# Design review: an antibody Fv against an ACB domain-containing protein

Target, an ACB domain-containing protein from Ditrysia (possibly one domain of it): MSLDEQFSKVSTSVRNWKTTPSNDENLALYSLYKQATIGDVNIAEPSGMVENAKFKAWSGRKGISQDDAKKQYIDLAEKLAPKYA

Starting Fv: VH: EVQLVQSGAEVKKPGSSVKVSCKASGYSGDEYFNHWVRQAPGQGLEWIGEIDTNSGYKKYNQKFKDRATLTVDKSTSTAYMELSSLRSEDTAVYYCARDYGPIFGRYLHVWGQGTLVTVSS VL: DIQMTQSPSSVSASVGDRVTITCKASQSVGNHYAWYQQKPGKSPKLLIYKTPNLQSGVPSRFSDSGSGTDFTLTISSLQPEDFATYFCQQNYKIPLTFGGGTKVEIK

Here is the predicted structure of the unmutated complex.
């Protein structure tokens, strides 16, 4: 299974978890997902509390390649799956 | 600002189907789940299900899984909810709603205006 | 499914009154819950959501307290625009479930 196929399978699984992770865990997954699918943050810093938290988390991943972000996302999701899947 | 605009009111007979549309405008570029929630007259809110607007992956409230179908047309930024085998107790206002995006949580911060579906003989 | 039991079902109040609405979950949801406001003929509006990194832009007269199974929404000094129906909601597990609502009425 290719990295892209594994990432797609794992990210779909995470979206189907029945139990909600903590906010910090969700921001960690979100930021890796954005870095994996888009790369470095490409938007201006937004207003709004939620939008700003998402922006700052994504910005913190700047410089990580898309492939490395996919690997880190998969590793984190597998670590969290016993608690939330 | 993100807005959700729904199709107009529908009057249906028992046993038929309804398909409600929900067009999004003003996207921020983030992926999100589109949710469907209904409210019978004078009643509370009932979650029908969700669809990931990027992948098309969907989850249903078990109560509706055999009758509800959620779809997305990404080219028009439009989500759809189809409910089949309609009964009188399906009479409700049907809302679409958007959460804050994948993984972040299911806080419904944008809502469509609602679509009244009336099921009567 | 996690049931959300909300009380009271209605309350009559005057402008300036303190209003308290309670919600109980059938199992712990941690801080994964929210409050919605709905005015007649309108869609619900997200009012308060409980996350460590997110505070709503809600007027300061609204506050909430609790976690786990018992939650309270308080309006410290009711304003004319606050006459509405309020719903609690858990988002810990699907299906998402809502409380039955509390109608806040004038007088």
């Amino acid at each position: 299974m290719s990295l892209d196929e594994q990432f797609s399978k794992v990210s779909t699984s995470v979206r189907n978890w029945k139990t909600t992770p903590s906010n910090d865990e969700n921001l960690a997954l979100y930021s890796l997902y954005k870095q994996a699918t888009i790369g470095d943050v490409n938007i201006a810093e937004p207003s709004g509390m939620v939008e700003n938290a998402k922006f700052k988390a994504w910005s913190g991943r700047k410089g990580i390649s898309q492939d490395d972000a996919k690997k880190q996302y998969i590793d984190l999701a597998e670590k969290l799956a016993p608690k939330y899947a | 600002e993100v807005q959700l605009v729904q199709s107009g009111a529908e009057v249906k007979k028992p046993g038929s189907s309804v398909k409600v549309s929900c067009k999004a405008s003003g996207y921020s570029g983030d992926e999100y789940f589109n949710h469907w929630v209904r409210q019978a007259p004078g009643q509370g809110l009932e979650w029908i299900g969700e669809i990931d607007t990027n992948s098309g992956y969907k989850k249903y409230n078990q109560k509706f899984k055999d009758r509800a179908t959620l779809t997305v047309d990404k080219s028009t930024s439009t989500a759809y909810m189809e409910l089949s085998s309609l009964r009188s107790e399906d009479t409700a206002v049907y809302y679409c709603a958007r959460d804050y995006g994948p993984i972040f949580g299911r806080y419904l911060h944008v809502w469509g205006q609602g679509t009244l579906v009336t099921v009567s003989s | 499914d996690i049931q959300m039991t909300q009380s009271p079902s209605s309350v009559s109040a005057s402008v300036g009154d303190r209003v308290t609405i309670t919600c109980k979950a059938s199992q712990s949801v941690g801080n994964h819950y929210a409050w919605y406001q709905q005015k007649p003929g309108k869609s619900p509006k997200l009012l308060i959501y409980k996350t460590p990194n997110l505070q709503s832009g809600v007027p300061s007269r609204f506050s909430d307290s609790g976690s786990g199974t018992d939650f309270t929404l308080t309006i410290s000094s009711l304003q004319p625009e606050d006459f509405a129906t309020y719903f609690c909601q858990q988002n810990y597990k699907i299906p998402l479930t809502f409380g039955g609502g509390t109608k806040v009425e004038i007088k």

The site spans the target's R15 and N16, the loop from W17 to S22, and helical surfaces at N23–K34 and M49–K54. Binder residues carry H: or L: for the heavy or light chain, target residues have no prefix, and numbering is sequential along each chain.

At the start, H:D30 forms salt bridges with K34 and K54, and H:E31 and H:D52 with R15. CDR-H3 reaches N26, Y30 and V50, CDR-L2 lies against N23 and M49, and CDR-L3 follows K18–T20. Every structure and outcome here reflects a computed view of the interface, not a laboratory measurement.

## CDR-H3 and the light-chain contacts

The H:Y57L and H:I103R variant, modelled with the target, is seemingly no different as a binder. Originally H:Y57 rests on T12 and hydrogen-bonds to N16, while H:I103 lies against Y30 and bonds to N26 through its backbone. The variant cannot be placed reliably, so contacts do not explain the tie. The starting design stays.

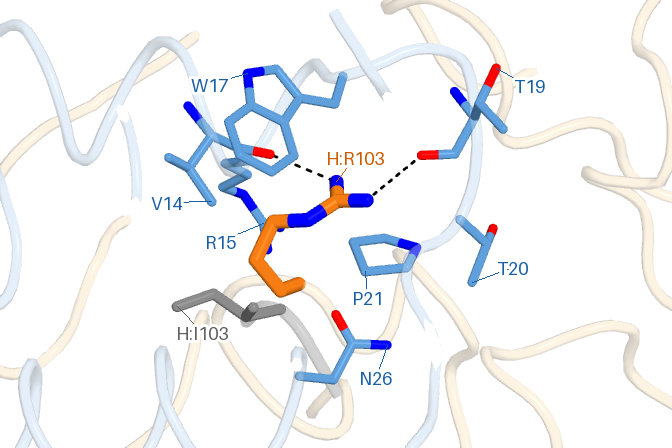
H:I103R near R15, W17 and N26, with the old side chain gray, the new one orange and target residues blue. The close-ups each come from a single predicted structure, whose polar contacts are dashed; only those that persist from model to model count as bonds in the text.

Combining H:P102Y, L:P52F and L:I94R probably gives a better binder, by prediction. H:Y102 packs against R15, which the proline only grazed. L:F52 keeps the N23 contact and adds L27, V50 and A53, a nonpolar patch suited to an aromatic ring. L:R94 trades packing at K18 for hydrogen bonds to the N16 and W17 backbone. Together these apparently outweigh losses that include the H:E31 salt bridge to R15, and all three substitutions are carried forward.

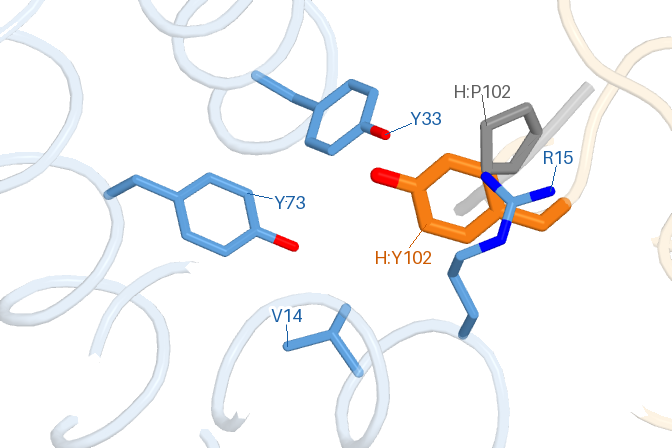
H:P102Y among V14, R15, Y33 and Y73.

After L:P52F is replaced by way of L:F52K, together with L:L54F, the computed interface is plausibly as stable as before. The lysine gives up the ring's nonpolar contacts, L:F54 only brushes M49 where leucine packed, and L:T51 loses its hydrogen bond to N23. The contacts do not show why these losses cost so little. Neither substitution is kept.

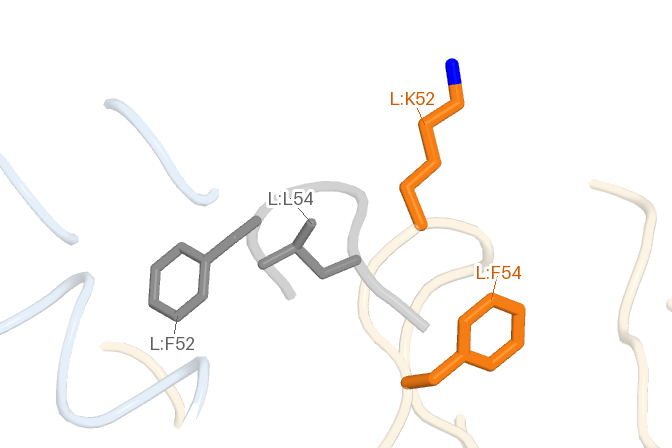
L:F52K and L:L54F, with the old binder laid onto the new pose and no target residue near enough to draw.

L:Q55K, L:Y92K and L:K93Q are expected to leave the complex about as strong, and are not adopted. L:K55 hardly reaches M49, and L:Q93 shifts its packing from T19 to K18. L:K92 retains both the T19 contact and the backbone-to-backbone bond with T20, which suggests that this pairing does not require an aromatic side chain.

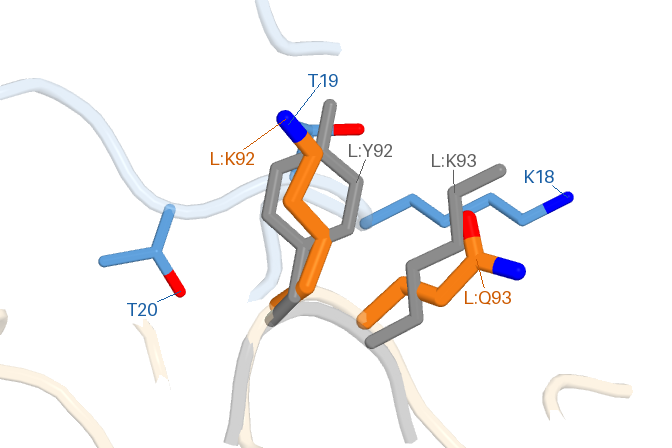
L:Y92K and L:K93Q beside K18, T19 and T20.

## Around R15 and N16

Modelled in the complex, the H:S55D and H:Y57N variant seems to bind much like the best design so far. H:D55 gains a salt bridge to R15, and H:N57 hydrogen-bonds to N16 where tyrosine packed. However, H:R106 loses its bond to the R15 backbone, so gains and losses may cancel. The pair is set aside.

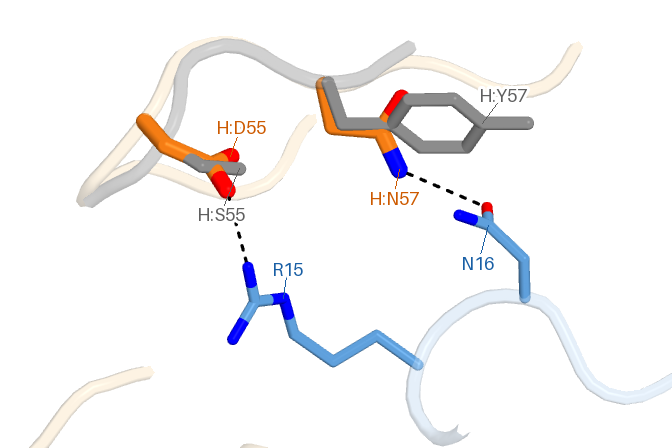
H:Y57N and H:S55D next to R15 and N16.

H:Y57N, H:Y102F and H:F104L are predicted to be a probably neutral change, and are not kept. H:N57 makes little contact this time, while H:F102 still rests on R15. H:L104 holds V50 but gives up L27 and K54. New contacts elsewhere, from H:K59 to N16 and from L:H32 to the P21 backbone, may compensate.

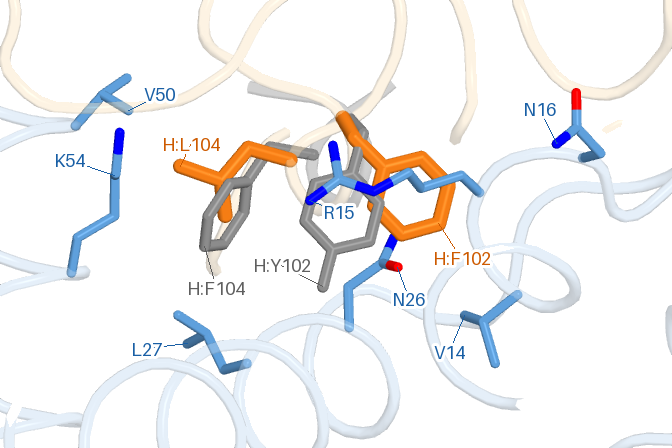
H:Y102F and H:F104L with R15, L27, V50 and K54.

With H:Y100Q, H:H109K and L:R94L, the modelled interface is plausibly less stable, and the variant is dropped. Beforehand, H:Y100 packs against V50, L:R94 bonds to the N16 and W17 backbone, and H:H109 has no lasting contact. Leucine's side chain cannot donate hydrogen bonds and glutamine offers less nonpolar surface. Either could matter, but the new pose is too uncertain to tell.

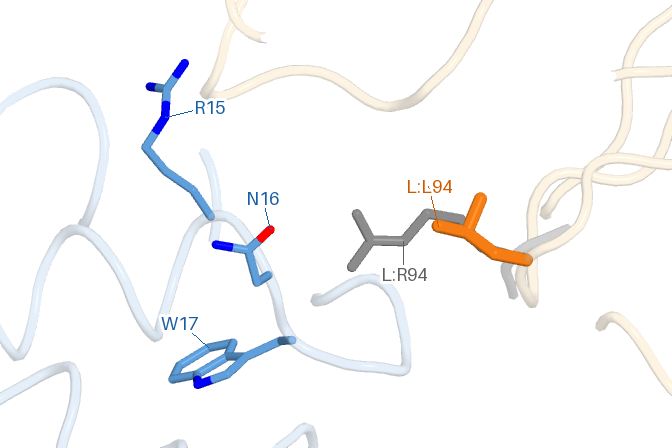
L:R94L near R15, N16 and W17, with the variant laid onto the earlier design's pose.

H:D30W with H:D52Q is expected to weaken the complex, and is also dropped. The substitutions remove acids facing a basic surface: H:D30 pairs with K34 and K54, and H:D52 with R15. Losing the R15 salt bridge or having to fit a bulky tryptophan could be responsible, although there is no dependable pose to confirm either.

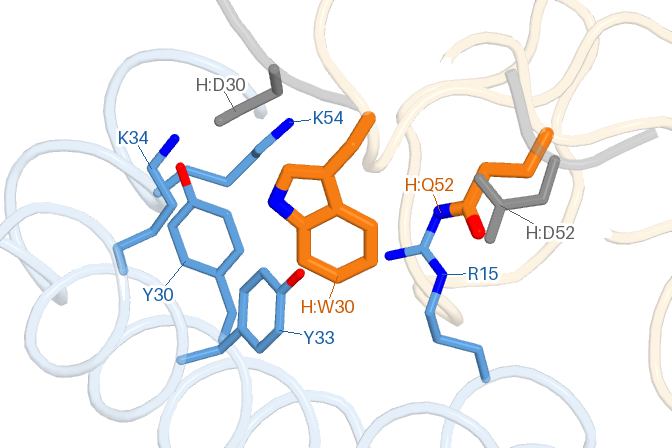
H:D30W and H:D52Q near R15, Y30, K34 and K54, with the variant laid onto the earlier design's pose.

The H:G29K and H:Y57F variant is seemingly no stronger or weaker in the model. Lysine, like glycine, only skims K34, and H:F57 lies on N16 as tyrosine does, so that hydroxyl looks dispensable. CDR-H3 gains some packing while L:Y92 loses its backbone pairing with T20. The best design so far is unchanged.

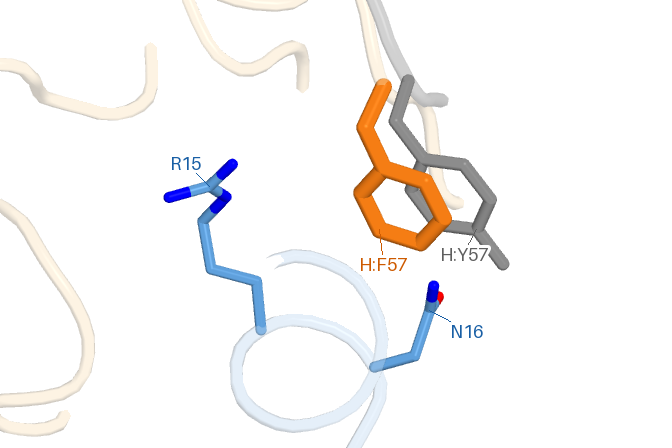
H:Y57F beside R15 and N16.

## The CDR-H3 tip at N26, Y30 and Y33

H:N54E, H:I103G and L:T51G together probably improve predicted binding, and all are carried forward. H:E54 finds no stable partner. H:G103 gives up packing against N26 and Y30 and the backbone bond to N26, while L:G51 keeps a hydrogen bond to N23, using its backbone. H:E31 regains its salt bridge to R15. The substituted residues' own contacts do not explain the gain; perhaps glycine gives neighbouring residues room to settle.

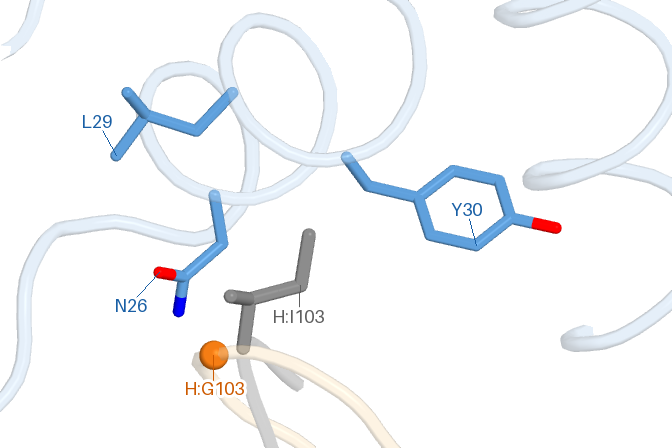
H:I103G with N26, L29 and Y30.

Following H:Y102L, L:S56G and L:K93R, the predicted interface is plausibly just as stable. In the best design so far, H:Y102 now sits among V14, Y30, Y33 and Y73 and hydrogen-bonds to Y73. Leucine retains Y30 and Y33 and adds a backbone bond to K54. L:G56 loses M49, whereas L:R93 adds K18 packing and a hydrogen bond to T19. The exchange appears even, and none of it is kept.

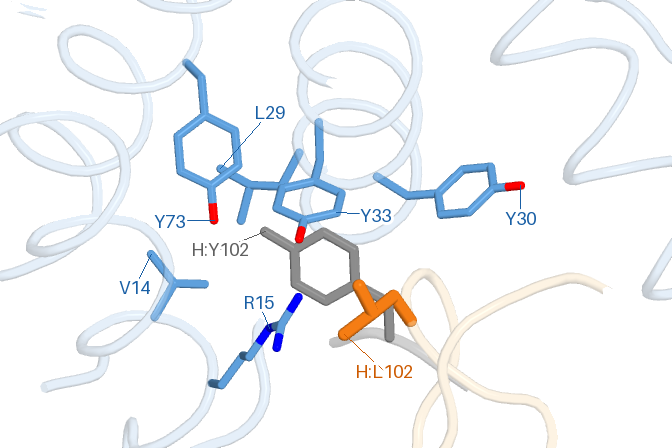
H:Y102L among V14, Y30, Y33 and Y73.

H:Y102F with L:N53G is expected to make little difference to the complex, and is not adopted. Phenylalanine stays on Y30 and Y33 but loses V14 and Y73, and position L:53 has little contact either way. The hydrogen bond to Y73 therefore seems to matter less than nonpolar packing against Y30 and Y33.

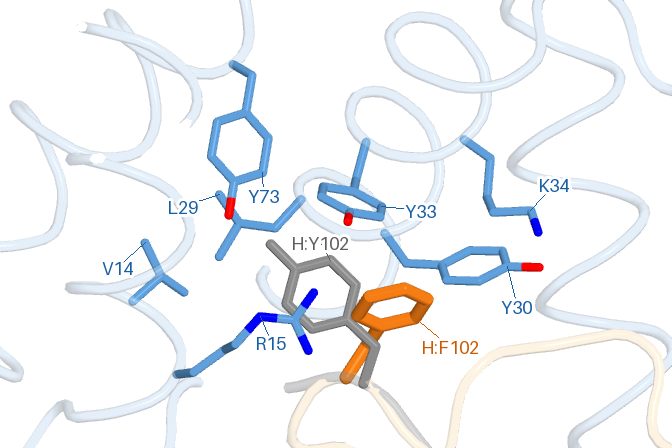
H:Y102F near V14, Y30, Y33 and Y73.

The H:Y57N and H:G103I variant, modelled with the target, appears to be a far weaker binder and is rejected. H:N57 loses the tyrosine's hydrogen bond and packing at N16. The restored isoleucine merely grazes R15 and N26, without recovering its former contacts. Since H:Y57N is tolerated in earlier variants, bulk at H:103 is the likelier cause in this background, though it is not tested alone.

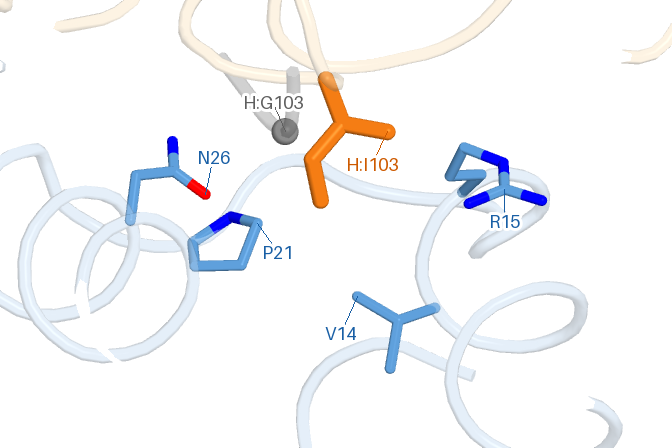
H:G103I with V14, R15, P21 and N26.

## CDR-L3 and the K18–T20 loop

H:D30N with L:Y92F is, by prediction, probably a better binder, and becomes the best design so far. H:N30 loses the aspartate's bonds to Y30 and K34, while L:F92 keeps the tyrosine's contacts with T19 and T20. H:E31 leaves R15 and Y33 to form a salt bridge with K34, and H:Y102 moves its hydrogen bond from Y73 to R15. This rearrangement may underlie the gain, but neither substitution can be credited alone.

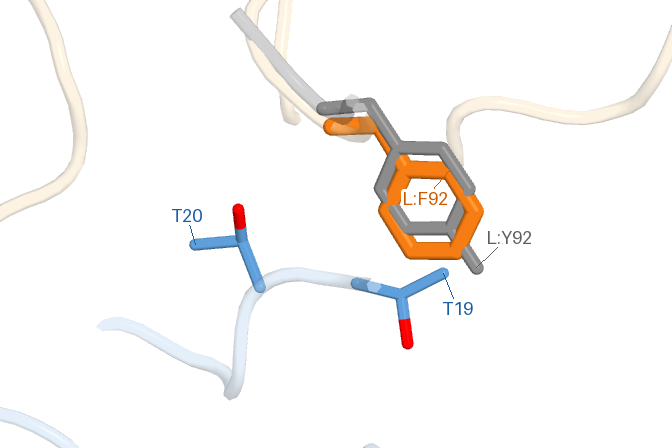
L:Y92F against T19 and T20.

The computed interface after L:N31E, L:F92Y and L:K93T is plausibly less stable, so they are discarded. L:E31 only just reaches N23, and L:Y92 makes the same contacts as phenylalanine. L:T93 exchanges packing against T19 for a bond to the K18 backbone. Glutamine at L:93 also leaves T19, in a neutral variant, so that loss is a doubtful explanation. The added acid or restored hydroxyl may contribute.

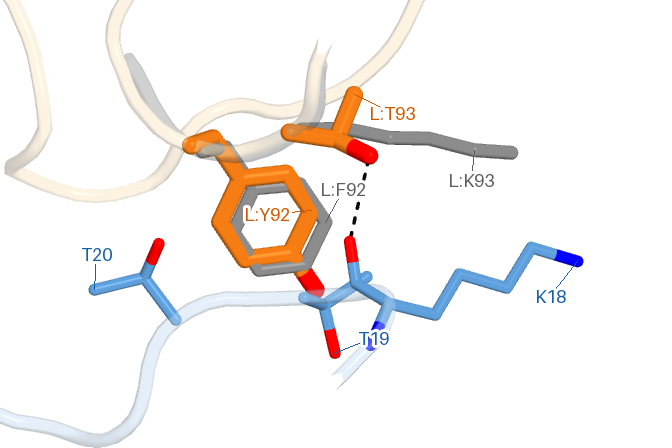
L:F92Y and L:K93T beside K18, T19 and T20.

H:G105R, L:N31E and L:F92Y are expected to weaken the complex greatly, and are not kept. H:R105 bonds to the R15 backbone, where glycine lay lightly against T20, N23 and N26. L:E31 now packs and hydrogen-bonds at N23, and contacts at L:92 are unchanged. However, H:Y102 loses its hold on R15, and H:E31 its packing against K34. The preceding variant shares both light-chain substitutions, so the larger drop may reflect arginine crowding CDR-H3.

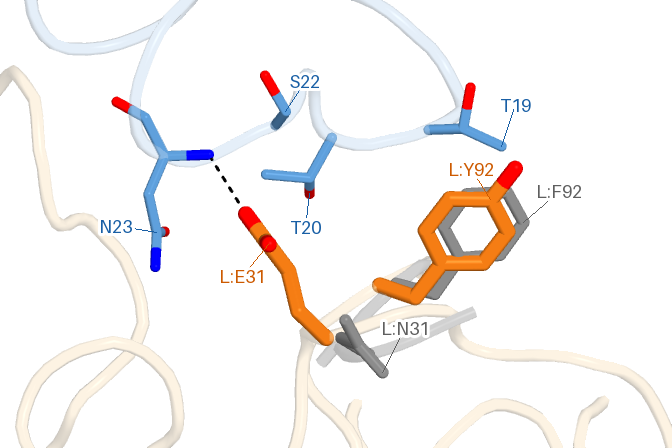
L:F92Y and L:N31E with T19, T20, S22 and N23.

## The whole interface

The overall best design carries H:D30N, H:N54E, H:P102Y, H:I103G, L:T51G, L:P52F, L:Y92F and L:I94R. It is predicted to bind far better than the starting Fv, and its interface is modelled with confidence.

Final Fv: VH: EVQLVQSGAEVKKPGSSVKVSCKASGYSGNEYFNHWVRQAPGQGLEWIGEIDTESGYKKYNQKFKDRATLTVDKSTSTAYMELSSLRSEDTAVYYCARDYGYGFGRYLHVWGQGTLVTVSS VL: DIQMTQSPSSVSASVGDRVTITCKASQSVGNHYAWYQQKPGKSPKLLIYKGFNLQSGVPSRFSDSGSGTDFTLTISSLQPEDFATYFCQQNFKRPLTFGGGTKVEIK

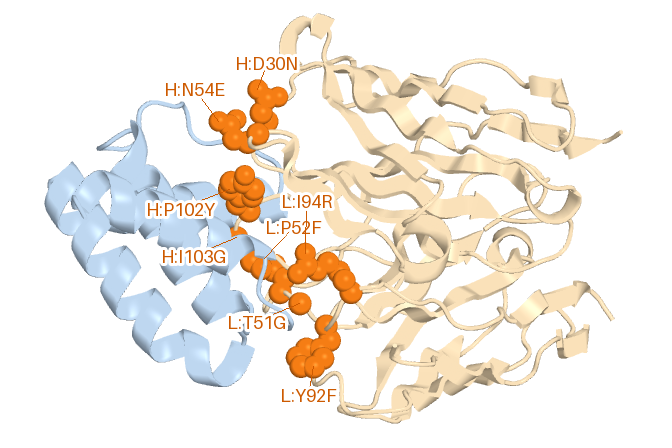
The whole final complex, with the target pale blue, the binder pale orange and side chains that differ from the start as orange spheres.

The predictions favor acids facing the target's basic residues, with H:D52 at R15 and H:E31 at K34; an acid at H:30 is not required. They also favor large nonpolar side chains in CDR-H3: H:Y100 on V50, H:F104 on L27, V50 and K54, and H:Y102 on R15 and Y33. Variants with phenylalanine or leucine at H:102, or leucine at H:104, fare about the same.

In the light chain, the preferred arrangement pairs the CDR-L3 backbone with T20 and places a long hydrogen-bond donor, L:R94, at the N16 and W17 backbone. L:F52 covers M49 and A53, although a variant with lysine there holds up.

The predictions argue against bulk in place of glycine at H:103 or H:105, against H:D30W with H:D52Q, against losing H:Y100 and L:R94 together, and against L:N31E with L:F92Y. Because every variant combines substitutions, these preferences are inferences. Overall, the models favor a CDR-H3 with aromatic rings flanked by glycines, and added polar contacts do not reliably improve predicted binding.